# Side-chain variants of a minibinder against a bacterial zinc-finger protein

A tyrosine projects from a helix of the target, a bacterial transcription factor zinc-finger domain-containing protein. The site around it spans strands bearing acidic and hydrophobic side chains, and several loops. The binder is a helical miniprotein of 93 residues. Every structure and binding outcome here is computed, not measured.

Target sequence: MAPQRYQCPVCGYPDLPEPPYTAESGASYDICPSCGFEFGYDDEARGVTFEEWRAKWVAGGMKWSSRGLSAPPGWDPAAQLRTLGVQ

Starting binder: SKKIRLKRLIALREIKDLIRKKYKGNFKVMRAIKEHYQYVQIIQYEKYLSEENKEIIKNAINGIISIVKKAGPGSEEIQRLLKELIKLVDLSN

This is the structural model for those sequences.
């Protein structure tokens, strides 16, 4: 499969390997490595909105969440967030 | 190869669906699984499949196997798929 990448709707991380949600499969249950949101769990099972999670992530300093994946060199979370257009 | 990468992604998706269906309302189990899954998901990022990361991934898969075994009966298919995923990680180069 060609490595098409998808944007996290919470924090703007641009390199998710699958769409967070599809009509065909529902939620991916992937974890965004940048902000830590788990698509299908944090929203559907726990009831946390994208906006609530984003606000907490921003207030917490926009820290890289994943312990398994390293942040890209030069990672700029504020610039990443601006790509969502929710500024 | 593309075939092995595709098999890994298909297996991982099936595992996620089964875990969601079985443990949806069990927040203790789901939280414990998330702790390991953040390492397992490295396999979706092909450029990160170094030999060191393969060992980290396999250890995390074994952690999930342990969690689902301890959570009660009925996880045999999930365990089987996780063991198959370990084999697919070993074949990845």
């Amino acid at each position: 499969m060609a490595p098409q990448r998808y944007q996290c709707p919470v924090c703007g991380y641009p390199d998710l390997p699958e769409p967070p949600y599809t009509a065909e499969s529902g939620a991916s249950y992937d974890i965004c490595p940048s902000c830590g949101f788990e698509f299908g769990y944090d929203d559907e099972a726990r009831g946390v909105t994208f906006e609530e999670w984003r606000a907490k992530w921003v207030a917490g300093g926009m820290k890289w969440s994943s312990r398994g994946l390293s942040a890209p060199p030069g990672w700029d979370p504020a610039a990443q967030l601006r790509t969502l257009g929710v500024q | 190869s593309k075939k092995i990468r595709l098999k890994r992604l298909i297996a991982l998706r099936e595992i996620k669906d089964l875990i969601r269906k079985k443990y949806k309302g069990n927040f203790k189990v789901m939280r414990a699984i998330k702790e390991h899954y953040q390492y397992v998901q490295i396999i979706q990022y092909e450029k990160y499949l170094s030999e060191e990361n393969k060992e980290i991934i396999k250890n995390a898969i074994n952690g999930i196997i342990s969690i689902v075994k301890k959570a009660g009966p009925g996880s045999e298919e999930i365990q089987r798929l996780l063991k198959e995923l370990i084999k697919l990680v070993d074949l990845s180069n």

Each variant is built on and compared with the template, the best design so far. Mutations always refer to the binder.

## Tyr39His

Binder Tyr39 rests against the target's Arg67 and Gly68. Histidine brings a predicted loss. It touches the same residues, so the contacts leave this unexplained, though its smaller ring may cover the loop less well.

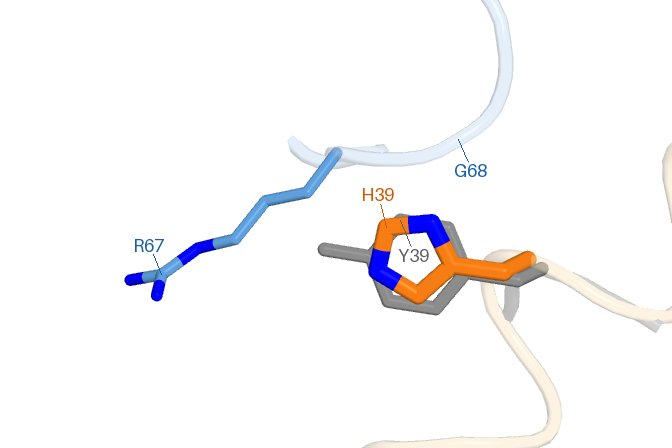
Tyr39His, with the old side chain in gray, the new in orange, and target Arg67 and Gly68 in blue. Only one of the repeated predictions is pictured each time, with dashes for its possible hydrogen bonds; the text goes by what most predictions agree on, which may be fewer bonds.

## Arg20Trp + Gln38Asn

Binder Arg20 lies against target Tyr29, while Gln38 hydrogen-bonds to the backbone of target Arg67. This variant is expected to be a much weaker binder. No reliable pose emerges; tryptophan's bulk or asparagine's shorter reach could be responsible.

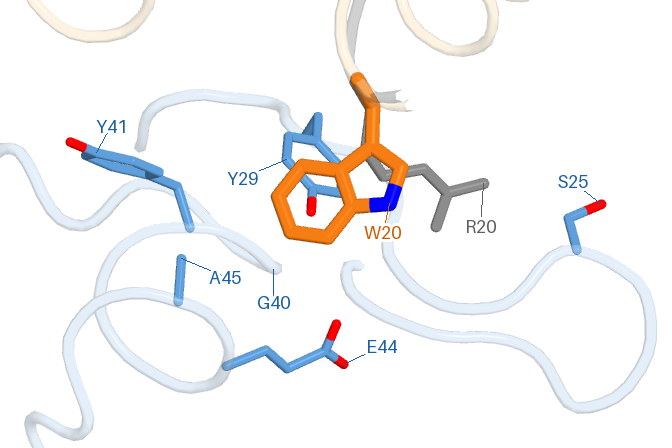
Arg20Trp overlaid on the template's pose, near target Tyr29 and Tyr41.

## Lys16Phe

On the binder's first helix, Lys16 meets three target residues: Asp30 by a salt bridge, Ser28 by a backbone hydrogen bond, and Tyr29 by packing. Phenylalanine is predicted to destabilize the complex. The ring finds no lasting partner, probably because it cannot replace those polar bonds.

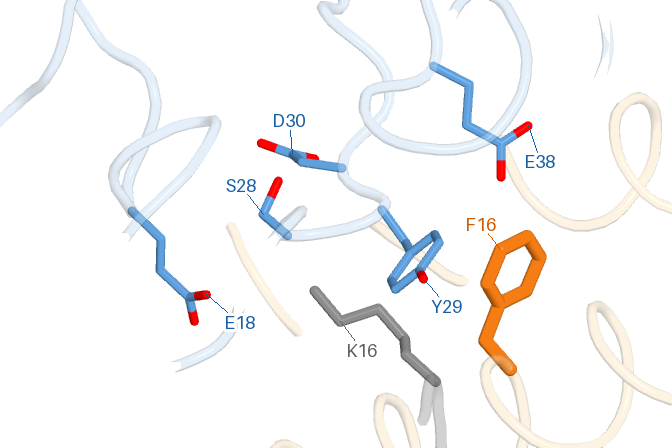
Lys16Phe beside target Ser28, Tyr29 and Asp30.

## Lys16Tyr

The same lysine, contacting target Ser28, Tyr29 and Asp30, now becomes tyrosine. The result is a predicted loss. Tyrosine touches target Tyr29 and hydrogen-bonds to Glu38, but the salt bridge goes and binder Gln38 releases target Arg67. A rigid ring seems to fit here less well than a flexible cation.

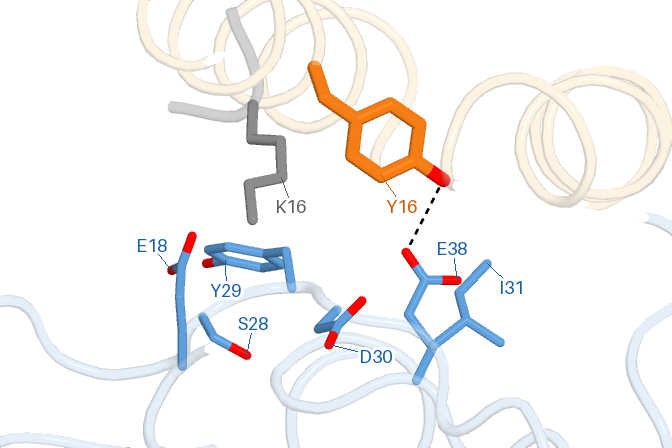
Lys16Tyr with target Tyr29, Asp30 and Glu38.

## Gln41Tyr

Gln41, on the binder's second helix, lies against target Ile31 and hydrogen-bonds to its backbone. Tyrosine causes a large predicted loss. The binder can no longer be placed with confidence, perhaps because the ring is too big for the amide's niche.

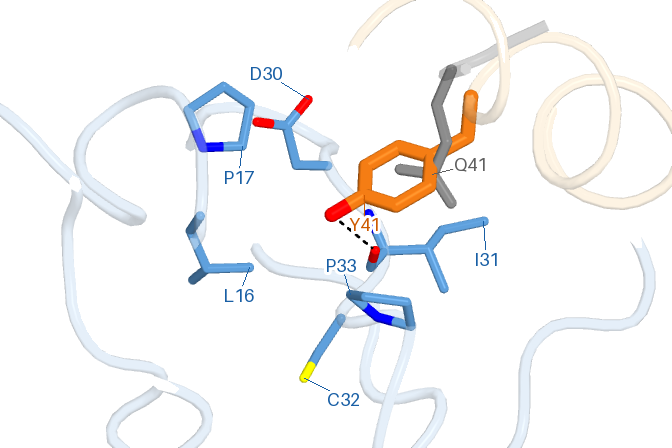
Gln41Tyr near target Asp30, Ile31 and Pro33.

## Met30Ile + Gln41Ile

Binder Met30 touches target Tyr41, and Gln41 holds the backbone of target Ile31. With both as isoleucine, a weaker binder is expected. Ile30 retains its partner, but Ile41 only grazes target Ile31. The missing hydrogen bond is a plausible cause, though neither mutation is isolated.

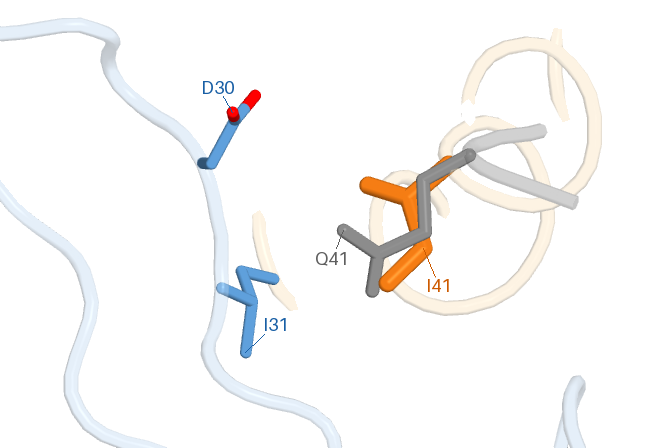
Gln41Ile beside target Asp30 and Ile31.

## Lys34Arg + Gln44Leu

Binder Lys34 contacts target Ile31, Gly36 and Glu38 and pairs with Asp42; binder Gln44 touches target Pro17 and hydrogen-bonds to Glu18 and Asp30. Together the mutations are predicted to destabilize the complex. Arg34 bridges to target Glu38 and Asp42, whereas Leu44 hardly engages anything. Leucine's inability to bond with the acids may be the cost.

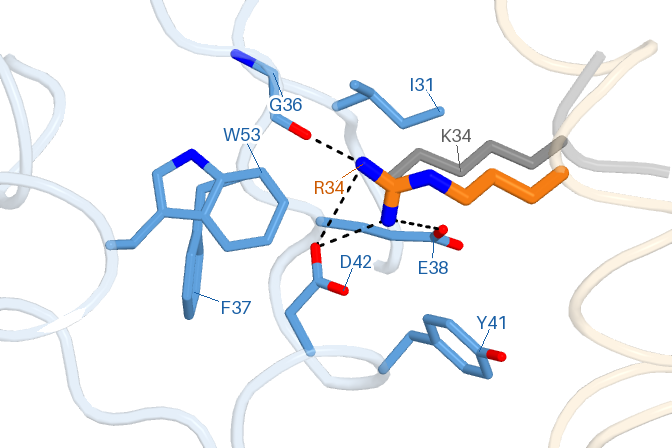
Lys34Arg with target Gly36, Glu38 and Asp42.

## Arg20His

Binder Arg20 has one steady partner, target Tyr29. With histidine, the design is expected to be a much stronger binder, and it becomes the template. His20 nestles against target Tyr29 and Tyr41 and hydrogen-bonds to Glu38. A compact polar ring apparently satisfies the aromatics and the acid at once, which the bulkier tryptophan may be unable to do.

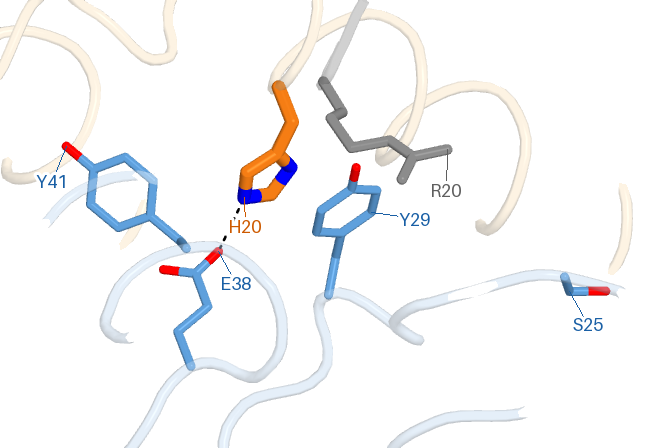
Arg20His among target Tyr29, Glu38 and Tyr41.

## Lys34Leu

Binder Lys34 now touches target Ile31, bonds to the Gly36 backbone and pairs with Asp42. Leucine leaves predicted binding about the same, and the template stays. Only the Ile31 packing survives, so lysine's polar bonds may be dispensable, or offset by new contacts from binder Tyr45 to target Asp30 and Pro33.

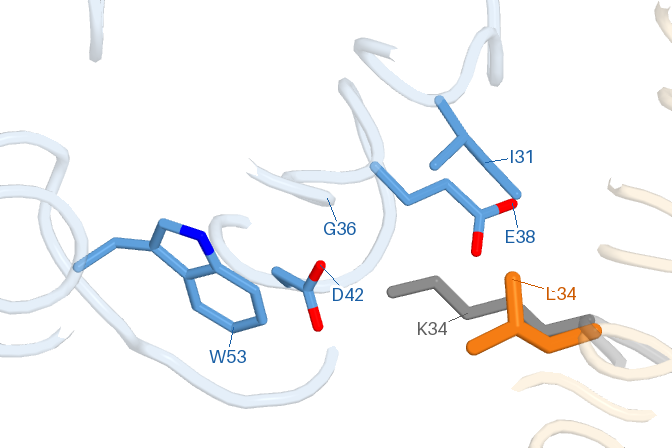
Lys34Leu near target Ile31, Gly36 and Asp42.

## Asp17Asn + Lys24Val

Binder Asp17 just brushes target Tyr29, and Lys24, in a binder loop, leans on target Tyr41. The pair gives a predicted gain and is carried forward. Asn17 settles against Tyr29 while Val24 keeps the Tyr41 contact. Neutral side chains may sit more easily beside these rings, but the credit cannot be divided.

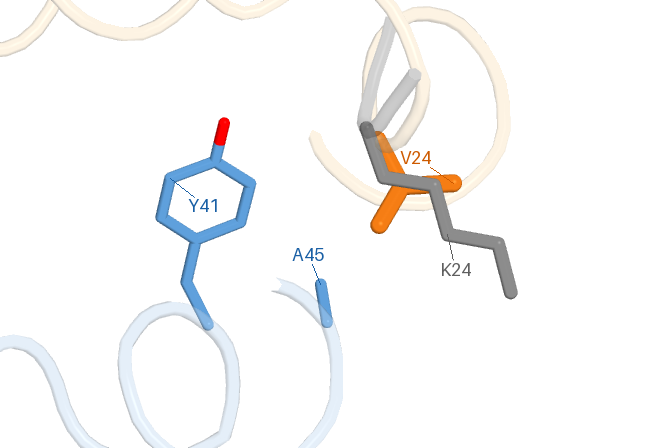
Lys24Val beside target Tyr41 and Ala45.

## Lys34Arg + Gln44Lys

Binder Lys34 contacts target Ile31, Gly36 and Asp42, and Gln44 meets target Pro17 and Glu18. Predicted stability hardly moves, so neither mutation is kept. Arg34 forms salt bridges with target Glu38 and Asp42, and Lys44 with target Glu18 and Asp30. Set beside the leucine variant, on an earlier template, this suggests position 44 prefers a hydrogen-bond donor, charged or not.

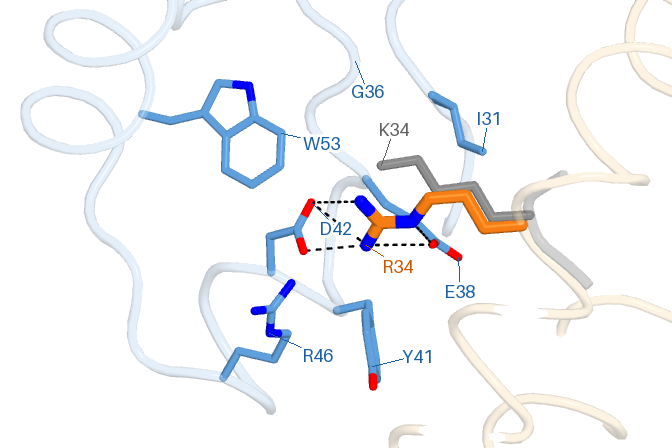
Lys34Arg with target Ile31, Glu38 and Asp42.

## Tyr48Asp

Tyr48, in a binder loop, has no persistent target contact in this template. Aspartate is predicted to be neutral and is not retained. It also finds no partner, which probably explains the indifference.

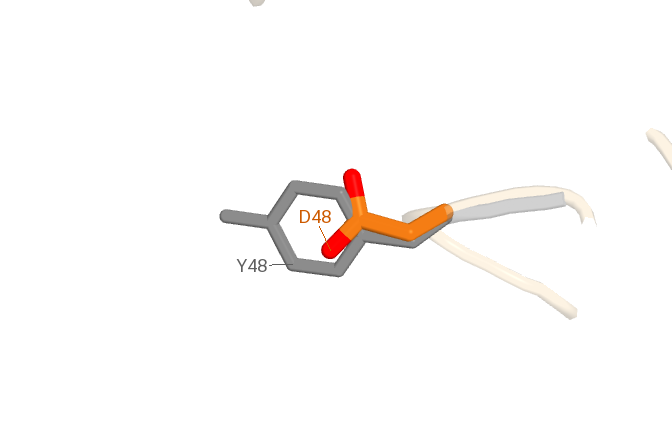
Tyr48Asp, with no target residue near enough to draw.

## Asn26Ile + Lys34Val

Binder loop residue Asn26 has no steady partner, while Lys34 reaches target Ile31, Gly36 and Asp42. The mutations are predicted to destabilize the complex severely. Neither new residue holds the target, the pose shifts, and binder Gln41, Ile42 and Gln44 lose contacts. Valine, shorter and less suited to helices than the tolerated leucine, may fail to reach Ile31, though Ile26 could contribute.

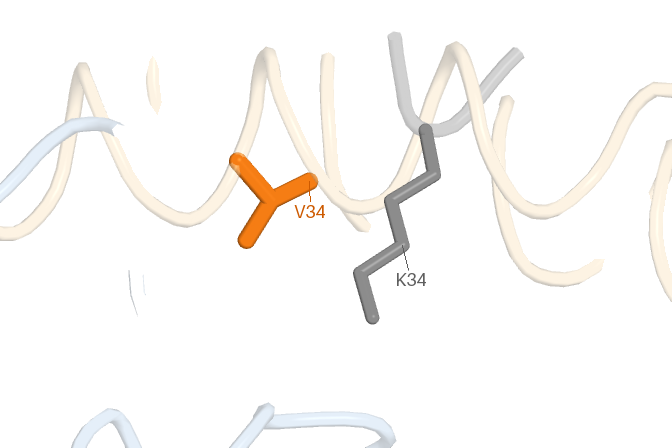
Lys34Val, with the template overlaid on the variant's pose.

## Phe27Ile + Leu49Pro

Binder Phe27 lies against target Arg46, and loop residue Leu49 makes no lasting contact. Binding is expected to be essentially unchanged, and the template stands. Ile27 still meets Arg46 and Pro49 stays free, suggesting that another sizeable hydrophobe can serve at position 27.

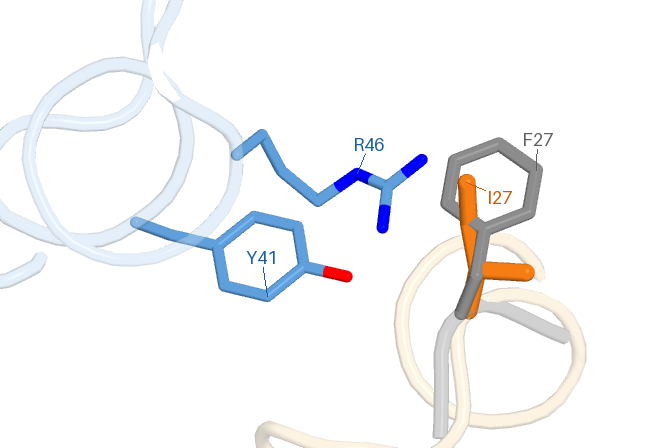
Phe27Ile near target Tyr41 and Arg46.

## Arg31Asp + Tyr37Met

Binder Arg31 lacks a steady partner, while Tyr37 touches target Ile31. A stronger binder is expected, and both mutations enter the template. Binder Asp31 hydrogen-bonds to target Tyr41 and forms a salt bridge with Arg46, while Met37 only skims Ile31. Binder Phe27 also gains target Tyr41 and Ala45. The charge reversal plausibly turns repulsion into attraction, although it is not tested alone.

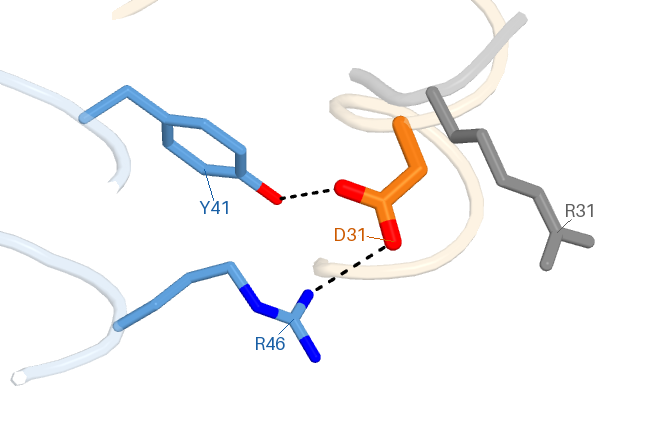
Arg31Asp beside target Tyr41 and Arg46.

## Phe27Ala + Gln44Met

Binder Phe27 now covers target Tyr41, Ala45 and Arg46, and Gln44 hydrogen-bonds to target Glu18. This variant shows a predicted loss and is set aside. Both replacements make only glancing contact, and binder Asp31, Gln38 and Gln41 each lose a hydrogen bond. Reduced hydrophobic cover, the missing amide, or both may be responsible.

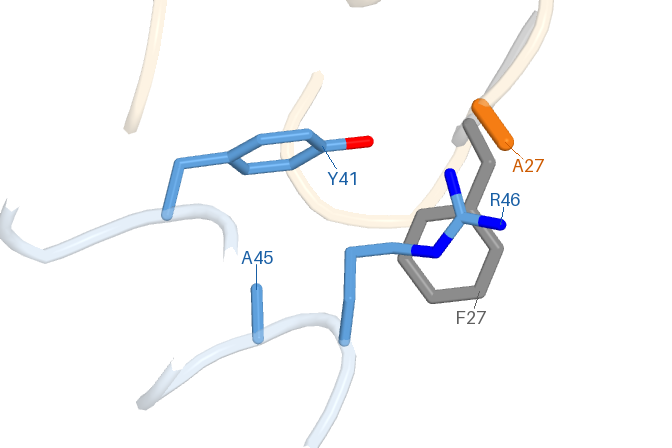
Phe27Ala with target Tyr41, Ala45 and Arg46.

## Arg20His + Asp17Asn + Lys24Val + Arg31Asp + Tyr37Met

The best design carries these five mutations and is expected to be a much stronger binder than the start, with a confidently modelled interface.

Final binder: SKKIRLKRLIALREIKNLIHKKYVGNFKVMDAIKEHMQYVQIIQYEKYLSEENKEIIKNAINGIISIVKKAGPGSEEIQRLLKELIKLVDLSN

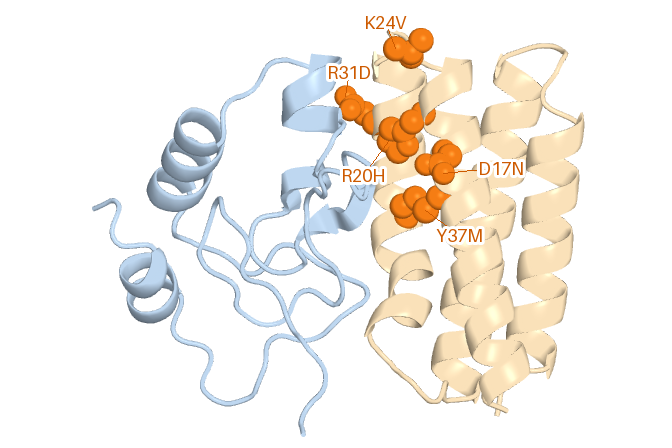
The final complex, with the target pale blue, the binder pale orange, and side chains that differ from the start as orange spheres.

## What this target wants

The predictions most clearly favor histidine at binder position 20, where it meets target Tyr29, Tyr41 and Glu38. Nearby, they favor a flexible lysine at 16 and, on evidence from paired mutations, neutral residues at 17 and 24, a sizeable hydrophobe at 27, and an acid at 31 facing target Arg46.

Along the binder's second helix, they favor a side chain at 34 long enough to reach target Ile31, tyrosine at 39 against the target's Arg67 loop, glutamine at 41 to bond with the Ile31 backbone, and a hydrogen-bond donor at 44 for target Glu18. Binder Arg13, Ile42 and Tyr45 also line the modelled interface but are never varied.

The predictions disfavor aromatics at binder positions 16 and 41 and, within paired mutations, tryptophan at 20, alanine at 27, valine at 34 and nonpolar residues at 41 and 44. Extra salt bridges alone do not ensure a predicted gain.